Scientist: The target is a metal-binding protein from Halorubrum, and the chain shown may be only one domain of it. The binder is an antibody Fv, a VH paired with a VL. Here are the sequences.
Target: MRKKELVQTHALLLEATQYLIENENMPAEMISTYYALDVRPSSIHKSKQNHYEAITVLGNSIERWIEQTHTKNVDHPVN
Starting design: VH: EVQLVESGGGLVQPGGSLRLSCAASGYTFTSYAIHWVRQAPGKGLEWIGGIRPSTGNTIFSPKFKGRFTISADTSKNTAYLQMNSLRAEDTAVYYCARDSSPQGFDYWGQGTLVTVSS VL: DIQMTQSPSSLSASVGDRVTITCRASSSVGFNLLHWYQQKPGKAPKLLIYSVRSLQSGVPSRFSGSRSGTDFTLTISSLQPEDFATYYCQQYDFYLDTSTFGQGTKVEIK

Predicted complex (target, then binder):
């Protein structure tokens, strides 16, 4: 994948994450590991590997949040 | 336990310089940013700037850029605020705080008083 | 620069009253990075609420926070004598790592 495409993917995923935090009650602390990388889509001088890692960490944070939501629903059955 | 301890405050003449220290303990120093915040007597909190010790990257409020610099020594778990060309309006208590981003400034030092007076 | 305008500048209330403090941002605060601090005289600020509504550990549940657009609210549901303090909001810019504080609200208990 070209670096331009990685940077675009990074930006889209970060925008989706912002939407989840602001509108869907995703806790901002779920992205603490991403925050600590100090790699943003605007970090155009950082390597393809840095952006790949940032994407992977963001994706994992969203996945963990989704799993927590599904696990809570299973643990509190209607019947 | 997480502790931040400021030191280096005191009386200084206008035009003088002073370096404040923020000694951190009880956590991995390079994992959190350190910020400096000041408070003039009877006034509110004013953000000065911060540093990521892992990278050395700094950021400043536009008001303080050029007169103040921030650095860190990871071998001493210490951040520094270098203040130059001090004026009477720089008289304040200076705090350092740990940035537990995205969860805000969760630990603060006790503050150190800087008085700029003839 | 995002400016934070806090209101009121001061208020007096009785023990048991519901108290509401507001911060208005001059532009959007992304990622809900707005925090509330309590400061008592002679002490360092203490984090109360982070990320709009999350209570910091050890903070009583009578404190709550909310957001509507660029308006942020700290509420004390039943004011206690120990809540005499000055309260500050703080926005944090996710991308730039810059921050600004509101000018503070002094709460006095009658």
């Amino acid at each position: 994948m070209r670096k331009k495409e990685l940077v675009q993917t990074h930006a889209l995923l970060l925008e989706a994450t912002q939407y989840l935090i602001e509108n869907e009650n995703m806790p901002a602390e779920m992205i603490s590991t991403y925050y600590a990388l100090d790699v943003r889509p605007s970090s155009i001088h950082k390597s393809k590997q840095n952006h790949y890692e940032a994407i992977t960490v963001l994706g994992n944070s969203i996945e963990r949040w989704i799993e927590q939501t599904h696990t809570k629903n299973v643990d509190h059955p209607v019947n | 336990e997480v502790q931040l301890v400021e030191s280096g405050g005191g009386l200084v003449q206008p035009g003088g310089s002073l370096r404040l220290s923020c000694a951190a303990s009880g956590y991995t120093f390079t994992s959190y940013a350190i910020h400096w915040v000041r408070q003039a007597p009877g006034k509110g909190l004013e953000w000065i700037g911060g540093i990521r010790p892992s990278t050395g990257n700094t950021i400043f409020s536009p008001k303080f850029k050029g007169r103040f610099t921030i650095s860190a020594d990871t071998s001493k778990n210490t951040a520094y605020l270098q203040m130059n060309s001090l004026r009477a309006e720089d008289t304040a208590v200076y705090y350092c705080a740990r940035d537990s981003s995205p969860q805000g400034f969760d630990y603060w030092g006790q503050g150190t008083l800087v008085t700029v007076s003839s | 620069d995002i400016q934070m305008t806090q209101s009121p500048s001061s208020l007096s209330a009785s023990v048991g009253d519901r108290v509401t403090i507001t911060c208005r941002a001059s532009s959007s605060v992304g990622f809900n990075l707005l925090h509330w601090y309590q400061q008592k005289p002679g002490k360092a600020p203490k984090l109360l609420i982070y990320s709009v509504r999350s209570l910091q550990s050890g903070v009583p549940s009578r404190f709550s926070g909310s957001r509507s657009g660029t308006d942020f609210t700290l509420t004390i549901s039943s004011l206690q004598p120990e809540d005499f303090a000055t309260y500050y909001c703080q926005q944090y810019d996710f991308y730039l790592d810059t921050s600004t504080f509101g000018q503070g609200t002094k709460v006095e208990i009658k």
How does the starting design sit on the target?

Colleague: First, a caution: every structure and every verdict on binding here is computed, and none of it has been measured. Numbering runs sequentially along each chain, H: and L: mark the binder's residues, and residues without a prefix are the target's.

The binder covers a helical surface and the loop beside it. From the light chain, L:F31 in CDR-L1 lies against L14, Q18, I21 and I31, a largely greasy patch. L:F94 in CDR-L3 reaches L14, I31, Y34, Y35 and R40. From the heavy chain, H:R52 in CDR-H2 forms a salt bridge with D38 and an H-bond to Y35. CDR-H3 adds H:S101 against Y35, H:P102 against A28 and S32, and H:Q103 against E29. So the site mixes hydrophobic helix faces with charged residues, D38 and R40, in the loop.

Scientist: Take CDR-L2 first. What is the predicted outcome of L:S51V on complex formation?

Colleague: Complex formation is predicted to be unaffected, so the working design stays as it is. L:S51 makes only slight contact with A28, and the valine rests against it more fully. Elsewhere in the model, L:R53 gains an H-bond to N25, while H:R52 loses its H-bond to Y35 and L:Y50 loses its own to E29. My inference is that a little extra greasy contact is offset by the lost polar ones.

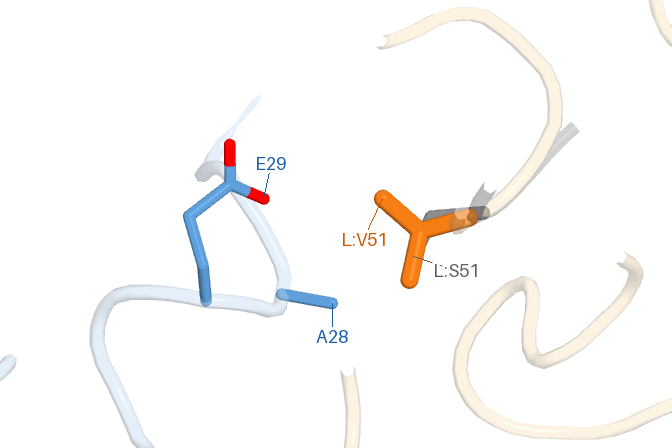
Close-up of L:S51V, with the old side chain in gray, the new one in orange, and target residues A28 and E29 in blue. Throughout, dashed lines are the polar contacts of just the one model drawn; a bond that most other predictions lack is treated as absent in the text.

Scientist: Now the tip of CDR-H3. How does H:S101Y change binding?

Colleague: It is predicted to boost binding, and the swap is carried forward. H:S101 touches only Y35. The tyrosine contacts A28, I31, S32 and Y35, and its side chain H-bonds to the backbone of A28. Nearby, H:D99 gains an H-bond to Y35, and H:T55 and H:N57 now engage D38. There are costs: H:R52 loses its H-bond to Y35, H:P102 leaves S32 and H:Q103 leaves E29. A large aromatic side chain plausibly helps by covering more of this mixed surface than serine can.

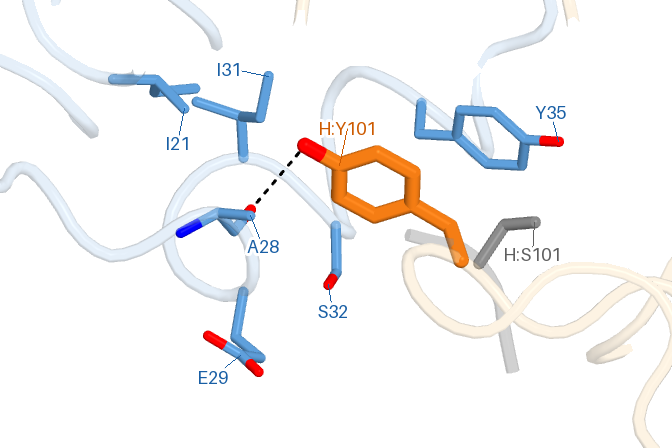
Close-up of H:S101Y, with target residues I21, A28, E29, I31, S32 and Y35 drawn.

Scientist: Next, two light-chain swaps together: L:G30N in CDR-L1 and L:F94T in CDR-L3. Is the pair favourable for binding?

Colleague: No, it is predicted to be strongly unfavourable, and the working design is kept. L:N30 does gain an H-bond to Q18 where glycine offers little. L:T94, though, keeps only Y35, through contact and an H-bond, and gives up L14, I31, Y34 and R40. H:D99 and L:Y92 also lose their H-bonds to Y35. The exchange of a big hydrophobic ring for a small polar side chain may be what hurts, but the two swaps aren't separated here.

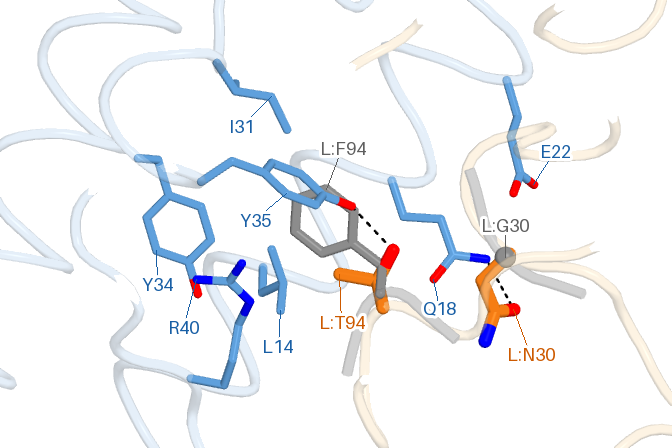
Close-up of L:F94T and L:G30N, with target residues L14, Q18, E22, I31, Y34, Y35 and R40 drawn.

Scientist: Another pair: L:F31Y in CDR-L1 with L:D97E in CDR-L3. Harmful or helpful?

Colleague: Harmful, by a wide margin, according to the predictions, so neither swap is kept. L:Y31 H-bonds to the backbone of L14 but loses contact with T17, I21 and I31. L:D97 pairs with R40 in a salt bridge, and L:E97 loses it despite carrying the same charge. The heavy chain's contacts with D38 and the H:D99 H-bond to Y35 go too. Either swap could be responsible, and this variant can't say which.

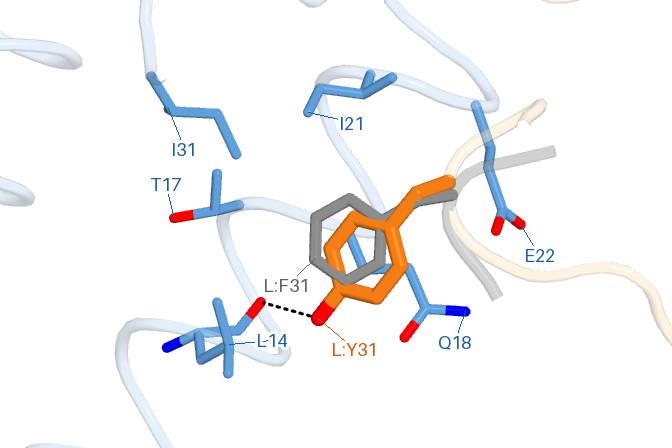
Close-up of L:F31Y, with target residues L14, T17, Q18, I21, E22 and I31 drawn.

Scientist: What about L:Y95S, also in CDR-L3? Is that variant worse at binding than the working design?

Colleague: No, the two are predicted to be comparable, and the working design stands. L:Y95 lies against L14 and E15 and H-bonds to Q18. Serine drops all of that and keeps only the H-bond from its own backbone to S42. Meanwhile H:R52 gains an H-bond to the backbone of A36 but leaves Y35. The inference is that this tyrosine sits at a forgiving spot, where its size isn't essential.

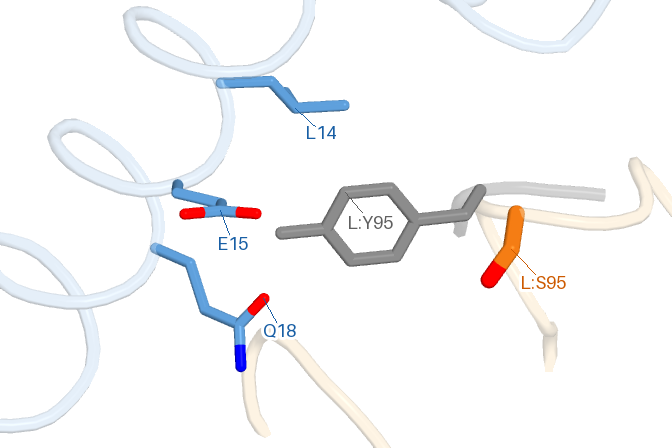
Close-up of L:Y95S, with target residues L14, E15 and Q18 drawn.

Scientist: Back to position 94. If L:F94I were made, would binding suffer?

Colleague: No, binding is predicted to improve, and isoleucine joins the working design. The contacts don't explain why. L:F94 touches L14, I31, Y34, Y35 and R40, whereas L:I94 is left with R40 alone in this model. H:R52 shifts from Y35 to an H-bond with the backbone of A36, and H:D99 now also rests against Y35. One can only infer that a smaller side chain, still hydrophobic, is well tolerated here.

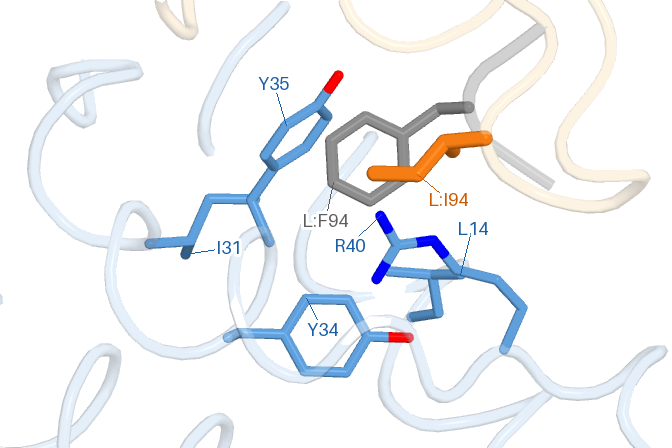
Close-up of L:F94I, with target residues L14, I31, Y34, Y35 and R40 drawn.

Scientist: Then H:D99S in CDR-H3 together with L:Y95T in CDR-L3. What is the predicted effect on complex formation?

Colleague: Complex formation is predicted to be disfavoured, so both swaps are dropped. H:D99 H-bonds to Y35 and rests against it, while H:S99 holds no steady contact with the target. L:T95 loses L14, E15 and Q18, much as serine does there. H:N57 gains an H-bond to D38, but H:R52 loses the one to A36. Losing the aspartate's grip on Y35 is a plausible cause, though the threonine may contribute.

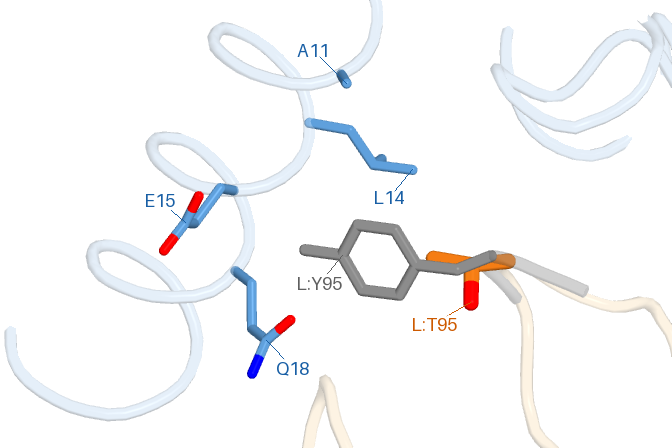
Close-up of L:Y95T, with target residues A11, L14, E15 and Q18 drawn.

Scientist: And L:F31S, alone in CDR-L1? How does it change binding?

Colleague: It is predicted to erode binding severely, and phenylalanine stays. L:F31 fills a patch formed by L14, T17, Q18, I21 and I31, and its backbone H-bonds to E22. L:S31 has only marginal contact with Q18. L:I94 moves onto L14 and Q18, but that evidently doesn't make up for it. The likely reason is simple: serine is too small and too polar to cover this patch.

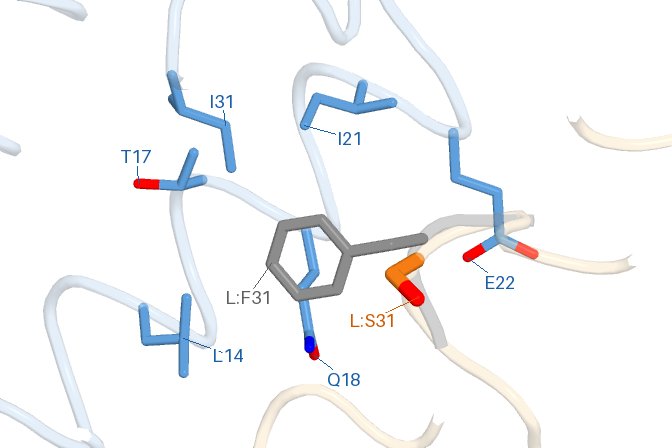
Close-up of L:F31S, with target residues L14, T17, Q18, I21, E22 and I31 drawn.

Scientist: What if the replacements stay greasy? Is H:Y101I with L:F31L a favourable change?

Colleague: No, the pair is predicted to be highly unfavourable, and the working design is unchanged. The model doesn't settle on a trustworthy arrangement, so there are no new contacts to read. At stake are H:Y101's contacts around A28 and Y35 and L:F31's around L14 and I21. Both swaps remove an aromatic ring, which may matter, but the blame can't be divided between them.

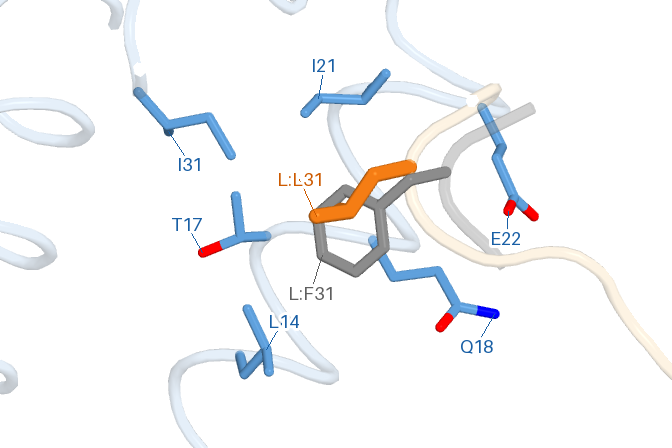
Close-up of L:F31L, with target residues L14, T17, Q18, I21, E22 and I31 drawn.

Scientist: L:F31Y came up earlier alongside another swap. On its own, is it harmful or helpful?

Colleague: Harmful, and heavily so, in the predictions; phenylalanine is retained. So this swap is damaging even without L:D97E. The contacts hardly show it: L:Y31 keeps every neighbour of the phenylalanine and adds an H-bond to the backbone of L14. The visible loss is L:Y95's H-bond to Q18. A cautious inference is that the extra polar hydroxyl suits this mostly greasy patch poorly.

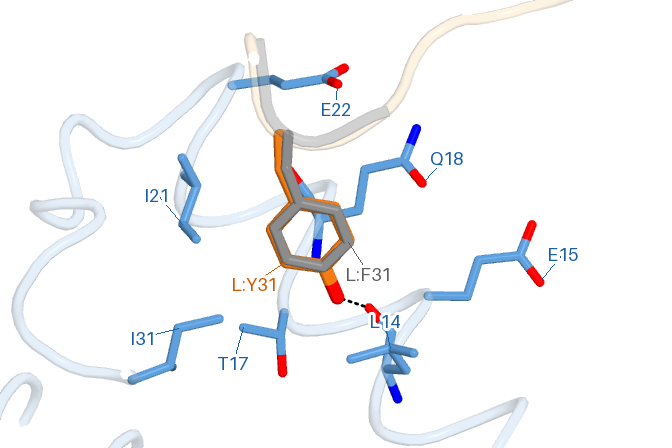
Close-up of L:F31Y on its own, with target residues L14, E15, T17, Q18, I21, E22 and I31 drawn.

Scientist: Consider H:D99W in CDR-H3 with L:F31Q in CDR-L1. Is that variant worse than the working design?

Colleague: Yes, far worse by prediction, and neither swap is adopted. Again no reliable arrangement emerges, so the new contacts can't be described. Tryptophan replaces an aspartate that H-bonds to Y35, and glutamine replaces the phenylalanine on the L14 and I21 patch. A polar side chain in that patch is a reasonable suspect, but the bulky tryptophan is another.

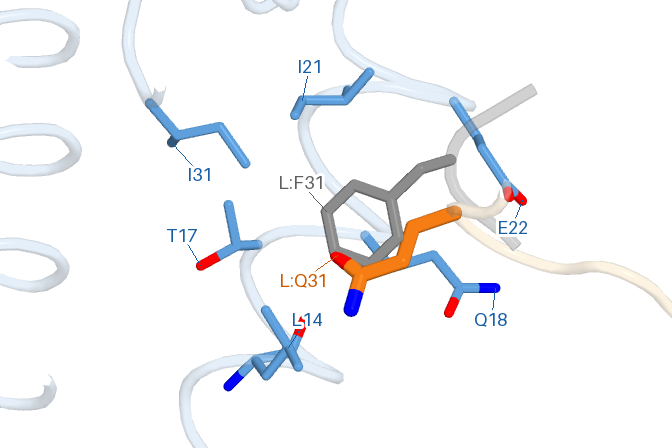
Close-up of L:F31Q, with the variant laid onto the earlier design's pose and target residues L14, T17, Q18, I21, E22 and I31 drawn.

Scientist: Now H:Y101G in CDR-H3 with L:N32D in CDR-L1. Would binding suffer?

Colleague: No, it is predicted to improve, and both swaps enter the working design. That is surprising from the contacts, because H:Y101 gives up A28, I31 and S32, along with its H-bond to the backbone of A28. H:G101 only grazes Y35. In exchange, H:P102 now reaches I31 and S32, H:N57 H-bonds to D38, and L:D32 rests against I21, where L:N32 had little more than a brush with E22. Perhaps the tiny glycine lets its neighbour H:P102 take over the surface. How much each swap contributes is unknown.

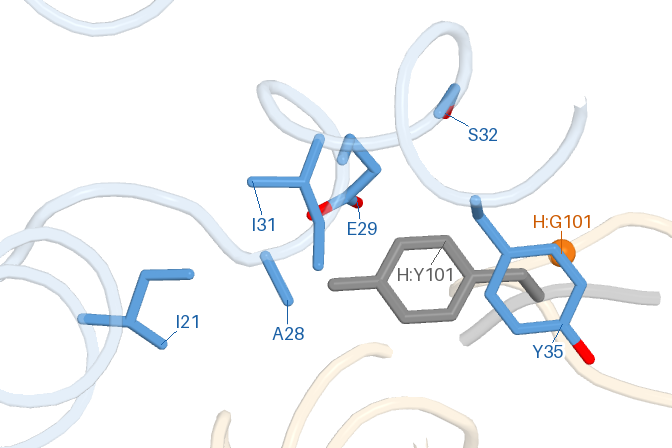
Close-up of H:Y101G, with target residues I21, A28, E29, I31, S32 and Y35 drawn.

Scientist: From there, H:G101V comes with L:D97G in CDR-L3. What does the model predict for complex formation?

Colleague: Complex formation is predicted to be strongly disfavoured, so glycine and aspartate remain. L:D97 holds R40 in a salt bridge, and L:G97 has no charge with which to do so. H:V101 finds no steady contact, and H:P102 loses I31 and S32. L:Y92 gains an H-bond to R40, which doesn't rescue the variant. The missing negative charge opposite R40 is a sensible explanation, but the valine could be as much to blame.

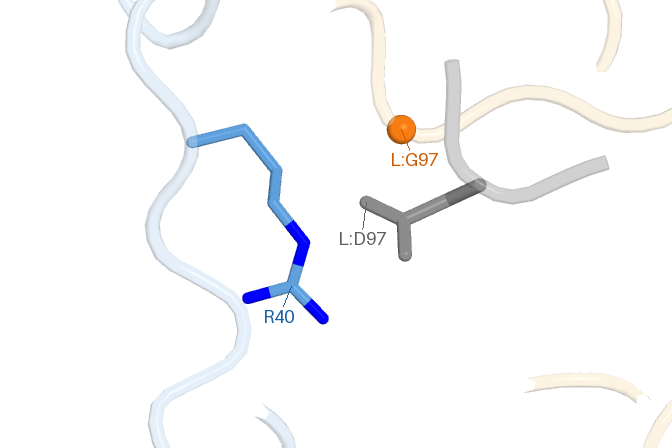
Close-up of L:D97G, with target residue R40 drawn.

Scientist: L:I94L is a subtler swap. How does it change binding?

Colleague: It is predicted to leave binding as is, and isoleucine stays. Both side chains lie against Y34, Y35 and R40, and the backbone H-bond to R40 persists. The small losses are H:N57's contact with D38 and L:F31's with T17. The two residues are similar in size and greasiness, which probably accounts for the tie.

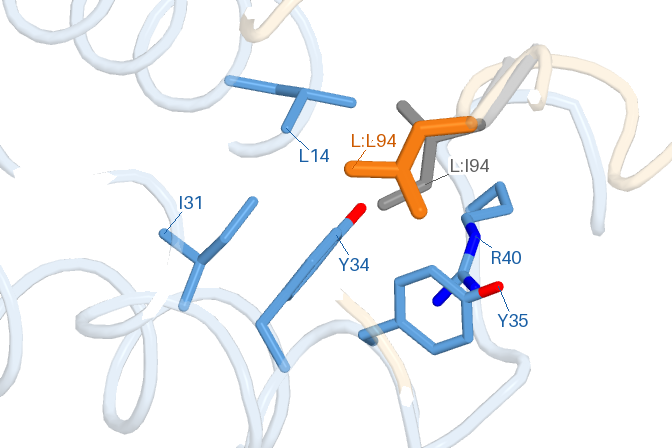
Close-up of L:I94L, with target residues L14, I31, Y34, Y35 and R40 drawn.

Scientist: And H:R52N in CDR-H2 with L:D97R in CDR-L3, which moves a positive charge from one chain to the other. Favourable?

Colleague: Neither favourable nor harmful, by prediction, so the working design is kept. H:R52 has a salt bridge with D38 and an H-bond to the backbone of A36; H:N52 keeps only D38, through an H-bond. L:D97 gives up its salt bridge with R40, but L:R97 forms one with D38, despite sitting near the like-charged R40. The inference is that one salt bridge to D38 stands in for another.

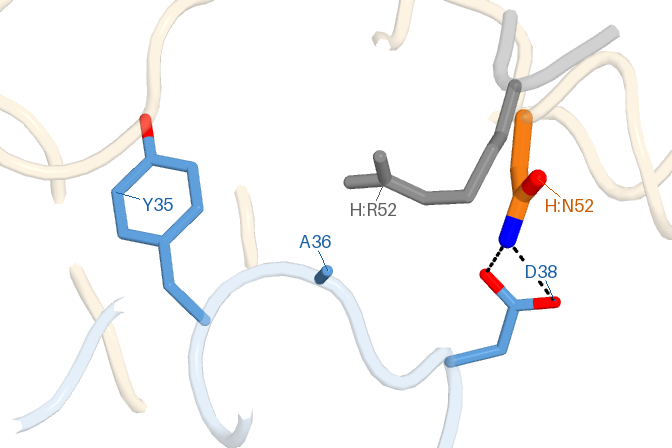
Close-up of H:R52N, with target residues Y35, A36 and D38 drawn.

Scientist: So which design comes out on top?

Colleague: The working design as it stood after H:Y101G and L:N32D. Relative to the start it carries H:S101G, L:N32D and L:F94I, and it is predicted to be far better.
Final design: VH: EVQLVESGGGLVQPGGSLRLSCAASGYTFTSYAIHWVRQAPGKGLEWIGGIRPSTGNTIFSPKFKGRFTISADTSKNTAYLQMNSLRAEDTAVYYCARDSGPQGFDYWGQGTLVTVSS VL: DIQMTQSPSSLSASVGDRVTITCRASSSVGFDLLHWYQQKPGKAPKLLIYSVRSLQSGVPSRFSGSRSGTDFTLTISSLQPEDFATYYCQQYDIYLDTSTFGQGTKVEIK

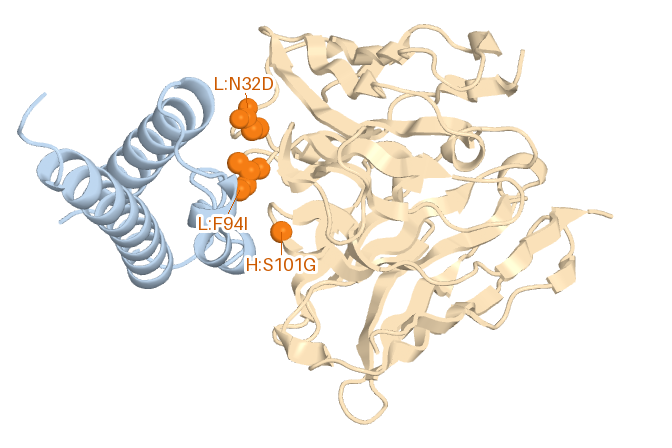
The whole final complex, with the target in pale blue, the binder in pale orange, and the side chains that differ from the start as orange spheres.

Scientist: What, then, does this target want from a binder?

Colleague: The predictions favor a phenylalanine at L:31, against L14, T17, Q18, I21 and I31. Tyrosine and serine each fail there alone, and leucine and glutamine fail in company with other swaps. Position L:94 favors a mid-sized greasy side chain: isoleucine beats phenylalanine and leucine matches it, while threonine appears only in a poor pair.

Around the loop, charges should find opposite partners: H:R52 with D38, and L:D97 with R40. Moving the positive charge to L:97 is tolerated when H:52 becomes asparagine, whereas the uncharged L:D97G belongs to a failed pair. Keeping H:D99 near Y35 also looks wise, though its replacements were never tested alone.

H:101 is less settled. Tyrosine improves on serine, and glycine does better still, but only alongside L:N32D. Isoleucine and valine there both occur in failed pairs. L:51 and L:95 look more forgiving, since L:S51V and L:Y95S each change little. Above all, the predictions advise against polar swaps at L:31, and against judging a swap by how many contacts it gains.